# Nanobody substitutions against a DUF6626 family protein

The target was a DUF6626 family protein from Aurantimonas.

Target sequence: MKISDVYRELSSAEFARSQLEFSEIWLGRSKRYYSHLLAEGREPGIGTLIALEGRLRRQAGIAVQPEDRELLRRLGQRLRLHIETRGLIRAHRTRAGISTAESESLDRPRT

Starting nanobody (both chains numbered sequentially, with no antibody scheme): QVQLQESGGGLVQPGGSLRLSCAASGTIFSLIFAGWYRQAPGKERELVASILVNGRADYAESVEGRFTISRDNVKNTLYLQMNSLKPEDTAMYYCRDANTNSWGQGTQVTVSS

Structure prediction before any mutation:
Amino acid sequence: MKISDVYRELSSAEFARSQLEFSEIWLGRSKRYYSHLLAEGREPGIGTLIALEGRLRRQAGIAVQPEDRELLRRLGQRLRLHIETRGLIRAHRTRAGISTAESESLDRPRT
Amino acid sequence: QVQLQESGGGLVQPGGSLRLSCAASGTIFSLIFAGWYRQAPGKERELVASILVNGRADYAESVEGRFTISRDNVKNTLYLQMNSLKPEDTAMYYCRDANTNSWGQGTQVTVSS
């Protein structure tokens, strides 16, 4: 699951009207954050994905239209699974005694 | 101790207007994920209007064109302007904050000739 897939689906449903809006409203970052990620071929850090999942879930909770509610819930579920998979991999490494390097990776800036 | 407070309900004639307010306080510092519900006697509570995080307003088909939701982020208040009211709009109206899953106590709207 790539962040550009999330942007594309939100944009087609008019939840994100521009890359600038997606950065600020959905990712909670500066206006150019998303365009910089695209230019650098990077994906957001785990903290930014957690914030995005929370906004998707809360927006789904007040979506009037059934199709919007279904889209937002589906994106949130896929994103939550992705986040949990990364968290489980990190927790496994921590129990295996290589936690220091992985803890530093978790603290990467969410640019 | 009330964190969401609805006001502005009352008795109005068909075709009349009312403006509902929902003020948030306490641990509810914003109404970014909020909406208006209503519950008529003997019916289930239904979502009638919400305002999306990007400011887009969405409405149930039964109220579209007559109701307008808006949000004042400075006052931390959610509004519902209700025009062209009909007897079938008679209900208890509730504000909900989806972030905290909090509900107000409701405000009664009665449309009767």

All structures and binding outcomes here were predicted by computer, not measured.

## Tyr59→Ser and Ala98→Gly

With Tyr59→Ser and Ala98→Gly, predicted binding improved. In CDR2, Tyr59 had made a backbone hydrogen bond to target Gln65, whereas serine only grazed target Val64. Position 98, in CDR3, was marginal before and after. Binder Phe29 gained contact with target Ile25, and binder Phe33 and Leu52 with target Ile62, possibly offsetting the lost hydrogen bonds. This variant became the reference.

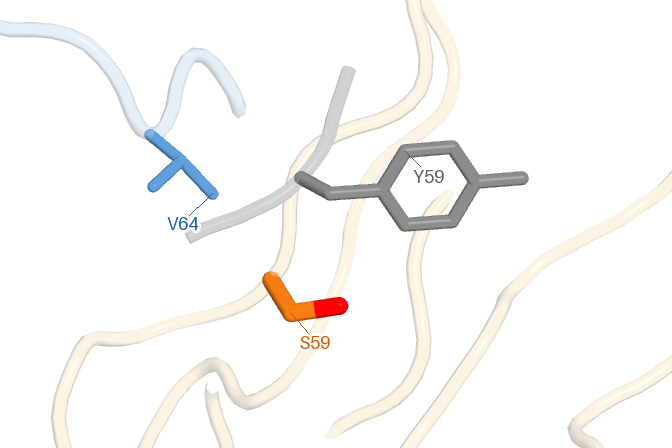
Tyr59→Ser beside target Val64, with the old side chain gray, the new one orange and target residues blue. Dashes in these pictures mark polar contacts in a single prediction; the text follows the consensus of the predictions, so the two can differ.

## Gly98→Ala

Gly98→Ala on the new reference was a predicted improvement. The restored alanine hydrogen-bonded through its backbone to target Arg58 and rested against target Ile62, perhaps because its methyl group steadied the loop. This became the reference, differing from the start only by Ser59, which therefore likely explained the earlier gain.

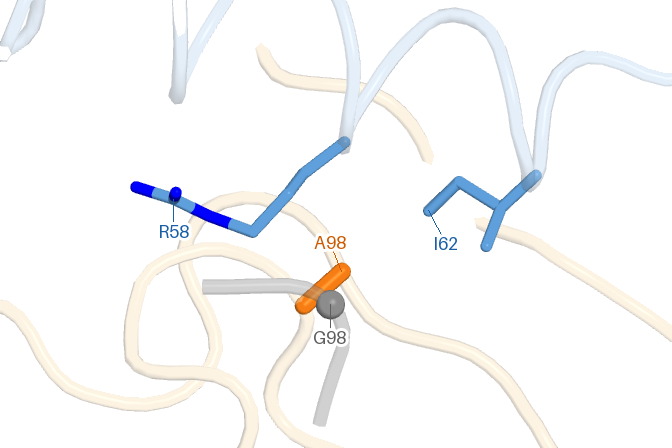
Gly98→Ala with target Arg58 and Ile62.

## Leu52→Phe, Asp58→Ile and Ser59→Asn

Given Leu52→Phe, Asp58→Ile and Ser59→Asn, the binder was expected to bind far less strongly. No reliable placement emerged. Leu52 had nestled among target Phe15, Gln59, Ile62, Ala63 and Asp68, where a ring may not fit, and isoleucine could not reproduce Asp58's side-chain hydrogen bonding near target Gln65. No single substitution could be blamed, and the reference stayed.

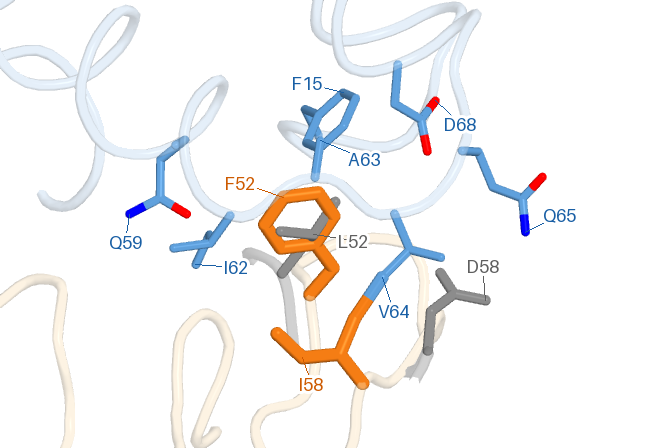
Leu52→Phe and Asp58→Ile with target Phe15, Gln59, Ile62, Gln65 and neighbors.

## Asn99→Glu

Consider Asn99→Glu in CDR3: it badly hurt predicted binding. Asparagine had hydrogen-bonded to target Arg55 and Arg58, and glutamate formed salt bridges with both. However, binder Phe33 lost contact with target Arg58 and Ile62. Exposed charge pairs often yield little in water, and these may not have repaid the disturbed packing. The variant was dropped.

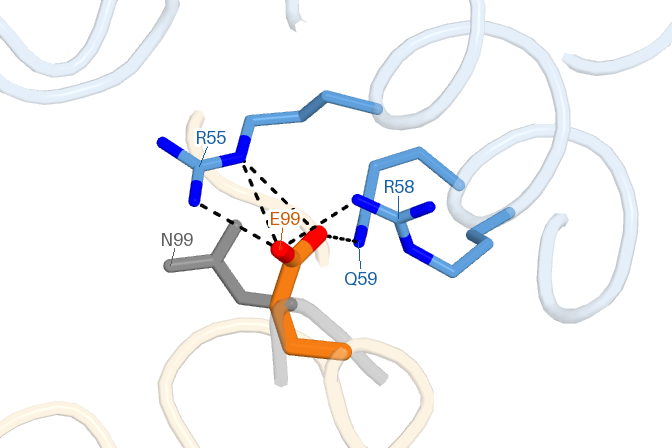
Asn99→Glu with target Arg55, Arg58 and Gln59.

## Phe29→Met, Ala34→Val and Asp58→Ser

With Phe29→Met, Ala34→Val and Asp58→Ser, modelled binding strengthened. In CDR1, Met29 gave up phenylalanine's contact with target Ile25, and position 34 stayed peripheral. Ser58 kept the hydrogen bond to target Gln65 while removing a negative charge near target Asp68, which now bonded to binder Asn54. Binder Ile32 also gained a backbone hydrogen bond to target Gln59. Charge relief was a plausible but unisolated cause, and all three entered the reference.

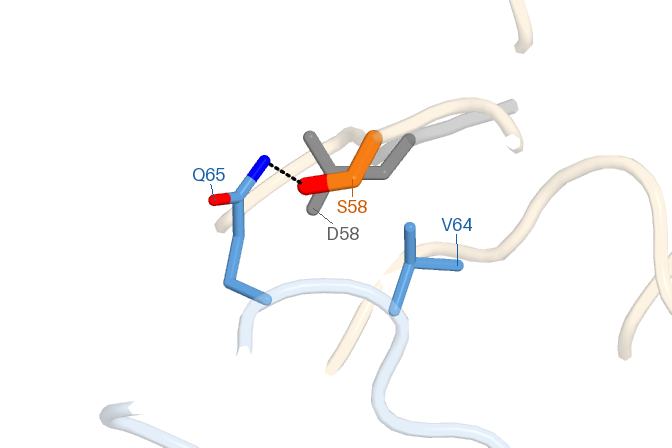
Asp58→Ser with target Val64 and Gln65.

## Val34→Ala, Ser58→Asp and Ser59→Tyr

Val34→Ala, Ser58→Asp and Ser59→Tyr amounted to a large predicted impairment. The binder could not be placed with confidence. These reversions restored the acid near target Asp68 and the bulk at binder position 59, but the starting design had accommodated all three residues, so the severity was unexplained. The reference held.

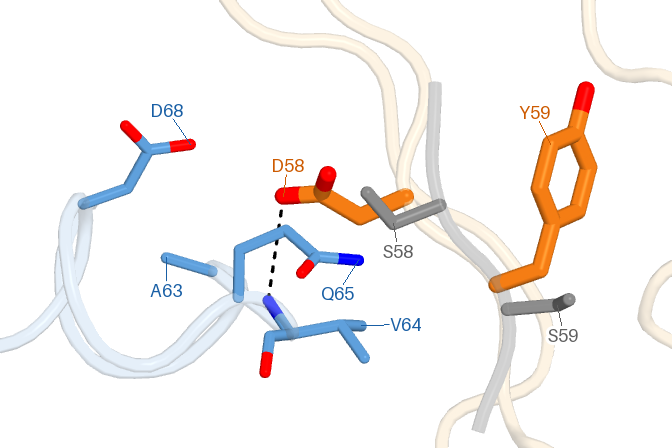
Ser58→Asp and Ser59→Tyr with target Ala63, Val64, Gln65 and Asp68.

## Phe33→Tyr and Ser59→Tyr

Edited by Phe33→Tyr and Ser59→Tyr, the binder was predicted to bind much more weakly. Phe33, in CDR1, had lain against target Arg55, Arg58 and Gln59. Tyrosine retained only Gln59, suggesting that its hydroxyl was awkward there. Tyr59 made no lasting contact and may have shared the blame. Neither was kept.

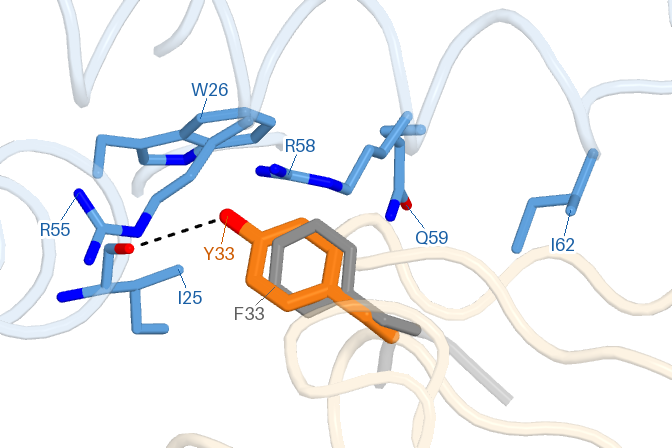
Phe33→Tyr with target Arg55, Arg58, Gln59 and nearby residues.

## Asn54→Ser and Ser58→Asp

Take Asn54→Ser with Ser58→Asp: the pair sharply reduced predicted binding. In CDR2, Asn54 had touched target Glu14 and Phe15 and hydrogen-bonded to target Asp68; the shorter serine met target Arg17 instead. Asp58 again put like charges together, and binder Leu52 lost target Ile62 and Ala63. Either substitution could have loosened the loop, and both were discarded.

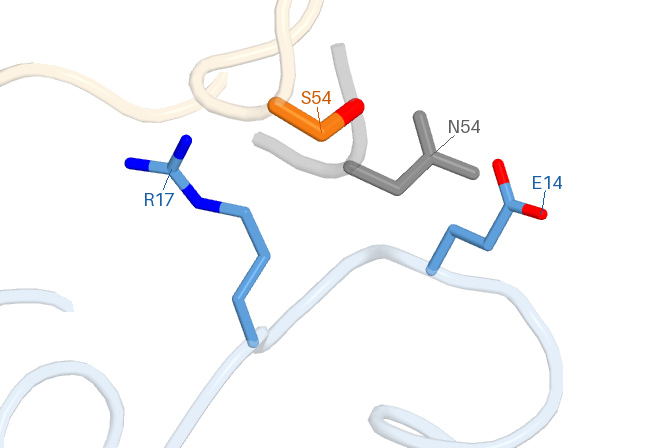
Asn54→Ser with target Glu14 and Arg17, the old binder laid onto the new pose.

## Phe33→Leu

With Phe33→Leu, predicted binding fell steeply. Leucine reached target Arg58, Gln59 and Ile62 but not Arg55, while binder Ile32 lost its hold on target Ile25 and Gln59. Hydrophobicity alone seemed insufficient: a flat ring probably suited the long arginine side chains better. Phe33 stayed.

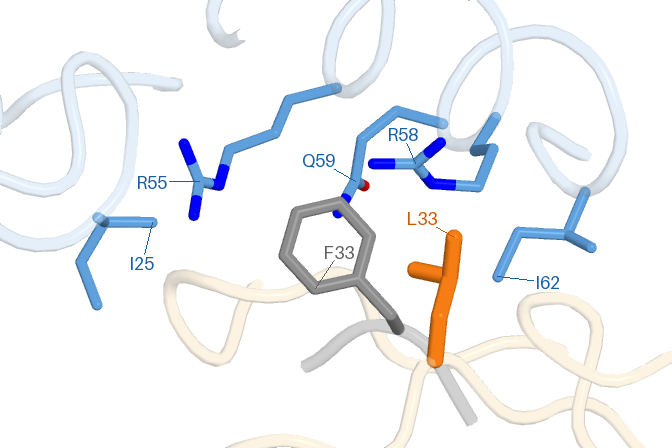
Phe33→Leu with target Ile25, Arg55, Arg58, Gln59 and Ile62.

## Ser50→Asn, Ile51→Val and Val53→Trp

Ser50→Asn, Ile51→Val and Val53→Trp, all in CDR2, were a major computed setback. Asn50 preserved the hydrogen bond to target Ile62's backbone, and position 51 had hardly been involved. Val53 had fitted against target Phe15, Ile25, Trp26 and Gln59, whereas tryptophan lay by target Glu14 and Arg17. It was probably too large for valine's site, though it was not tested alone. The reference was unchanged.

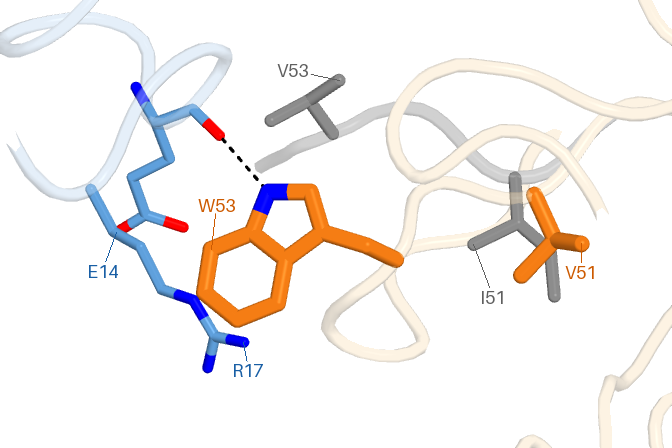
Val53→Trp and Ile51→Val with target Glu14 and Arg17, the old binder laid onto the new pose.

## Ser50→Ala

Carrying Ser50→Ala, the binder was expected to bind far less tightly. Alanine still touched target Ile62 but lacked the hydroxyl that had bonded to its backbone. Binder Ser58 picked up a bond to that backbone, apparently without compensating, and binder Phe33 lost target Arg58. The small polar side chain seemed to position the interface, and Ser50 was retained.

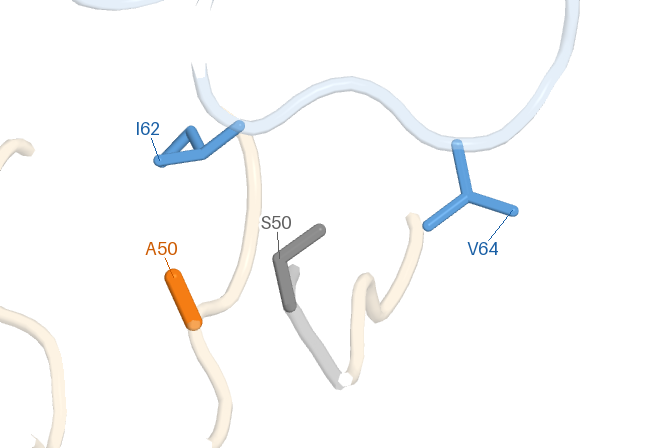
Ser50→Ala with target Ile62 and Val64.

## Ser50→Tyr and Leu52→His

As for Ser50→Tyr with Leu52→His, it severely harmed predicted binding. No dependable complex was obtained. Tyrosine may have crowded target Ile62, while histidine put a polar ring into leucine's largely hydrophobic site. The effects could not be separated, and the reference stood.

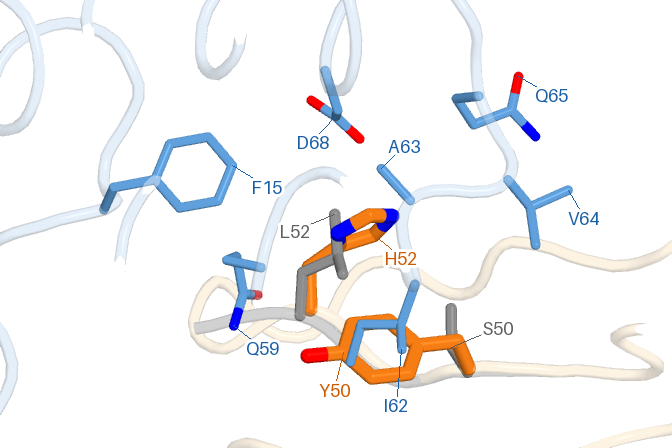
Ser50→Tyr and Leu52→His with target Phe15, Gln59, Ile62 and neighbors, the variant laid onto the earlier pose.

## Leu52→Ala

With Leu52→Ala, modelled binding weakened greatly. Alanine kept target Phe15 but lost target Gln59, Ile62, Ala63 and Asp68, and the hydrogen bonds from binder Ile32 and Asn54 also disappeared. Leucine's shape apparently filled a central space that supported the surrounding contacts, and it was kept.

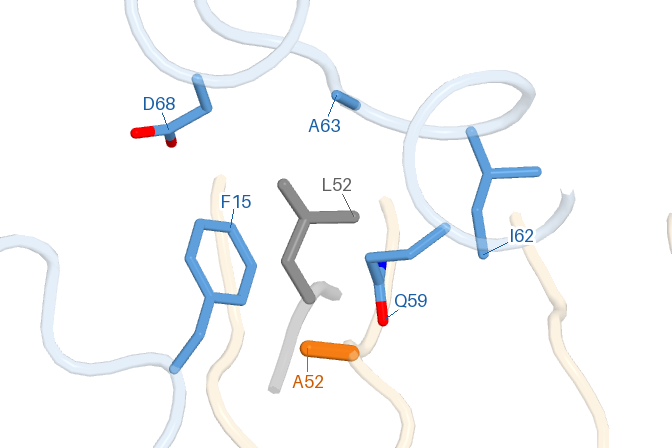
Leu52→Ala with target Phe15, Gln59, Ile62, Ala63 and Asp68.

## Ile32→Leu and Asn101→Ser

Ile32→Leu with Asn101→Ser was a predicted gain. Leu32, in CDR1, kept isoleucine's contacts with target Ile25 and Gln59, and CDR3 position 101 remained off the interface. Elsewhere, binder Tyr37 bonded to target Gly61's backbone and binder Asp97 formed a salt bridge with target Arg58, while binder Asn54 and Asn99 lost hydrogen bonds. The benefit was probably indirect and could not be assigned to either substitution. This became the reference.

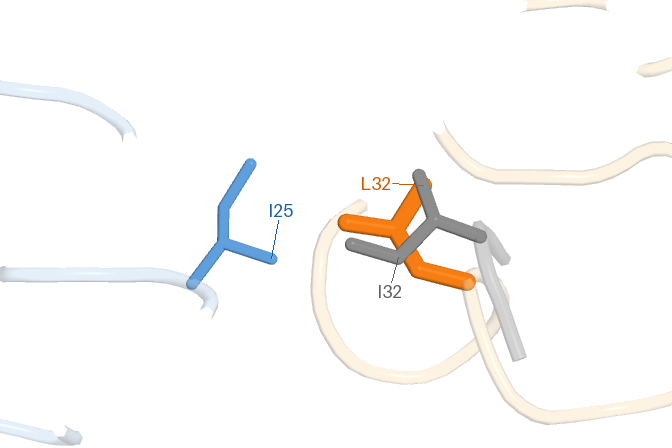
Ile32→Leu with target Ile25.

## Ser59→Asp

Edited by Ser59→Asp, the binder was predicted to bind about as strongly as before. Both residues merely brushed target Val64, so this edge position seemed to tolerate a small acid. Ser59 remained.

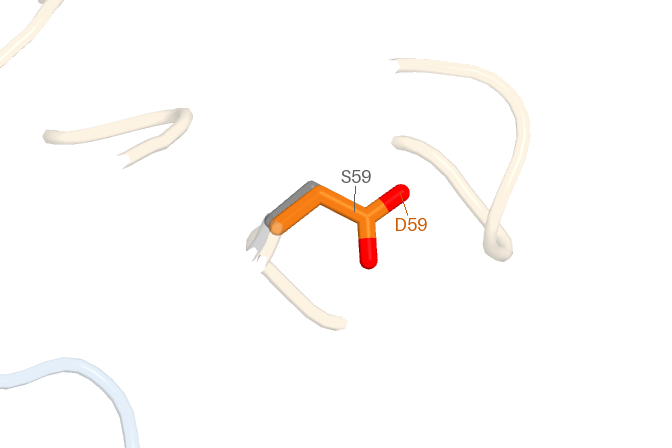
Ser59→Asp, with no target residue close enough to be drawn.

## Gly35→Tyr and Arg56→Lys

Now Gly35→Tyr with Arg56→Lys: it substantially hurt predicted binding. Lys56, in CDR2, kept the salt bridge to target Asp68 and added one to target Glu67. Tyr35, in CDR1, reached target Gln59 and Ile62, but binder Phe33, Tyr37 and Leu47 lost contacts with target Arg58, Gly61 and Ile62, respectively. A ring in glycine's place may have wedged the surfaces apart, though lysine was not cleared. Neither was adopted.

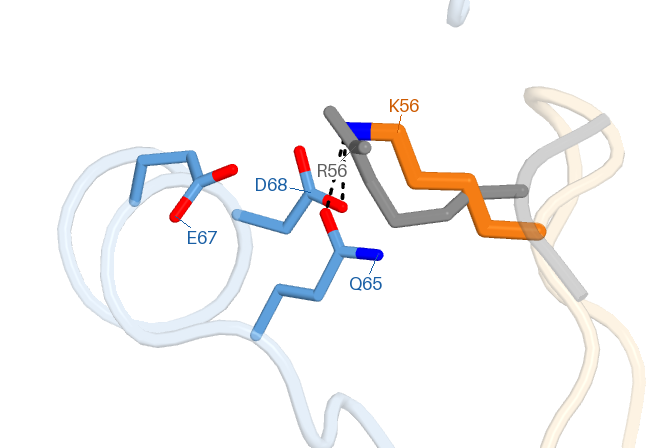
Arg56→Lys with target Gln65, Glu67 and Asp68.

## Phe33→Tyr and Leu52→His

With Phe33→Tyr and Leu52→His, predicted binding dropped heavily. The binder shifted: His52 retained only target Phe15, while Tyr33 left target Ile25, Trp26, Arg55 and Arg58 for the site Leu52 had occupied. Making both hydrophobic anchors more polar probably undid the original fit, and the reference was kept.

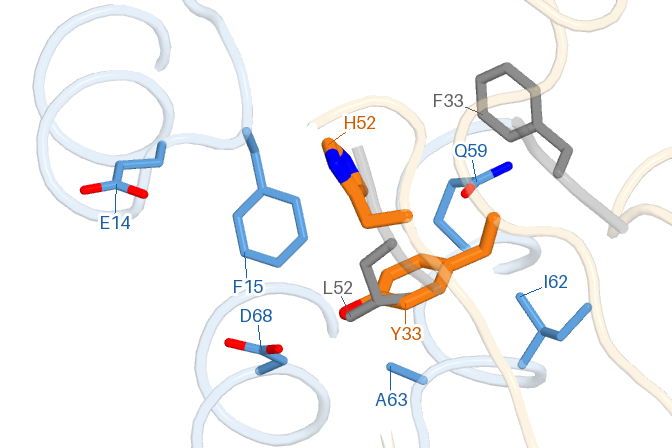
Phe33→Tyr and Leu52→His with target Phe15, Gln59, Ile62, Asp68 and neighbors, the old binder laid onto the new pose.

## What this target wants from a binder

The best design carried Phe29→Met, Ile32→Leu, Ala34→Val, Asp58→Ser, Tyr59→Ser and Asn101→Ser. It was predicted to bind far better than the start, with a confidently modelled interface in which Met29 now touched target Glu24 and Ile25.

Final sequence: QVQLQESGGGLVQPGGSLRLSCAASGTIMSLLFVGWYRQAPGKERELVASILVNGRASSAESVEGRFTISRDNVKNTLYLQMNSLKPEDTAMYYCRDANTSSWGQGTQVTVSS

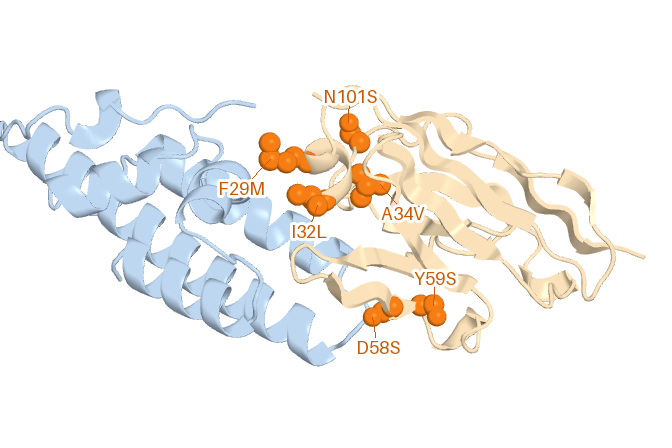
The final complex, with the target pale blue, the binder pale orange and side chains differing from the start as orange spheres.

The predictions favored a closely fitted hydrophobic center: binder Phe33 against target Ile25, Trp26, Arg55, Arg58 and Gln59, binder Leu52 between target Phe15 and Ile62, and probably a compact Val53 beside target Ile25 and Trp26. Binder Ser50 supplied an important hydrogen bond to target Ile62's backbone, with framework Tyr37 and Leu47 covering the same stretch.

Around that center, the favored design paired binder Arg56 with target Asp68 and binder Asp97 with target Arg58. It had a small neutral residue at binder position 58, and a small one, neutral or acidic, at 59.

The predictions argued against trimming binder positions 33, 50 or 52 and against glutamate at 99. Less certainly, since these came in combinations, they disfavored polar rings at 33 or 52, bulk at 35, 50 or 53, and an acid at 58. Extra salt bridges did not rescue variants whose central packing had suffered.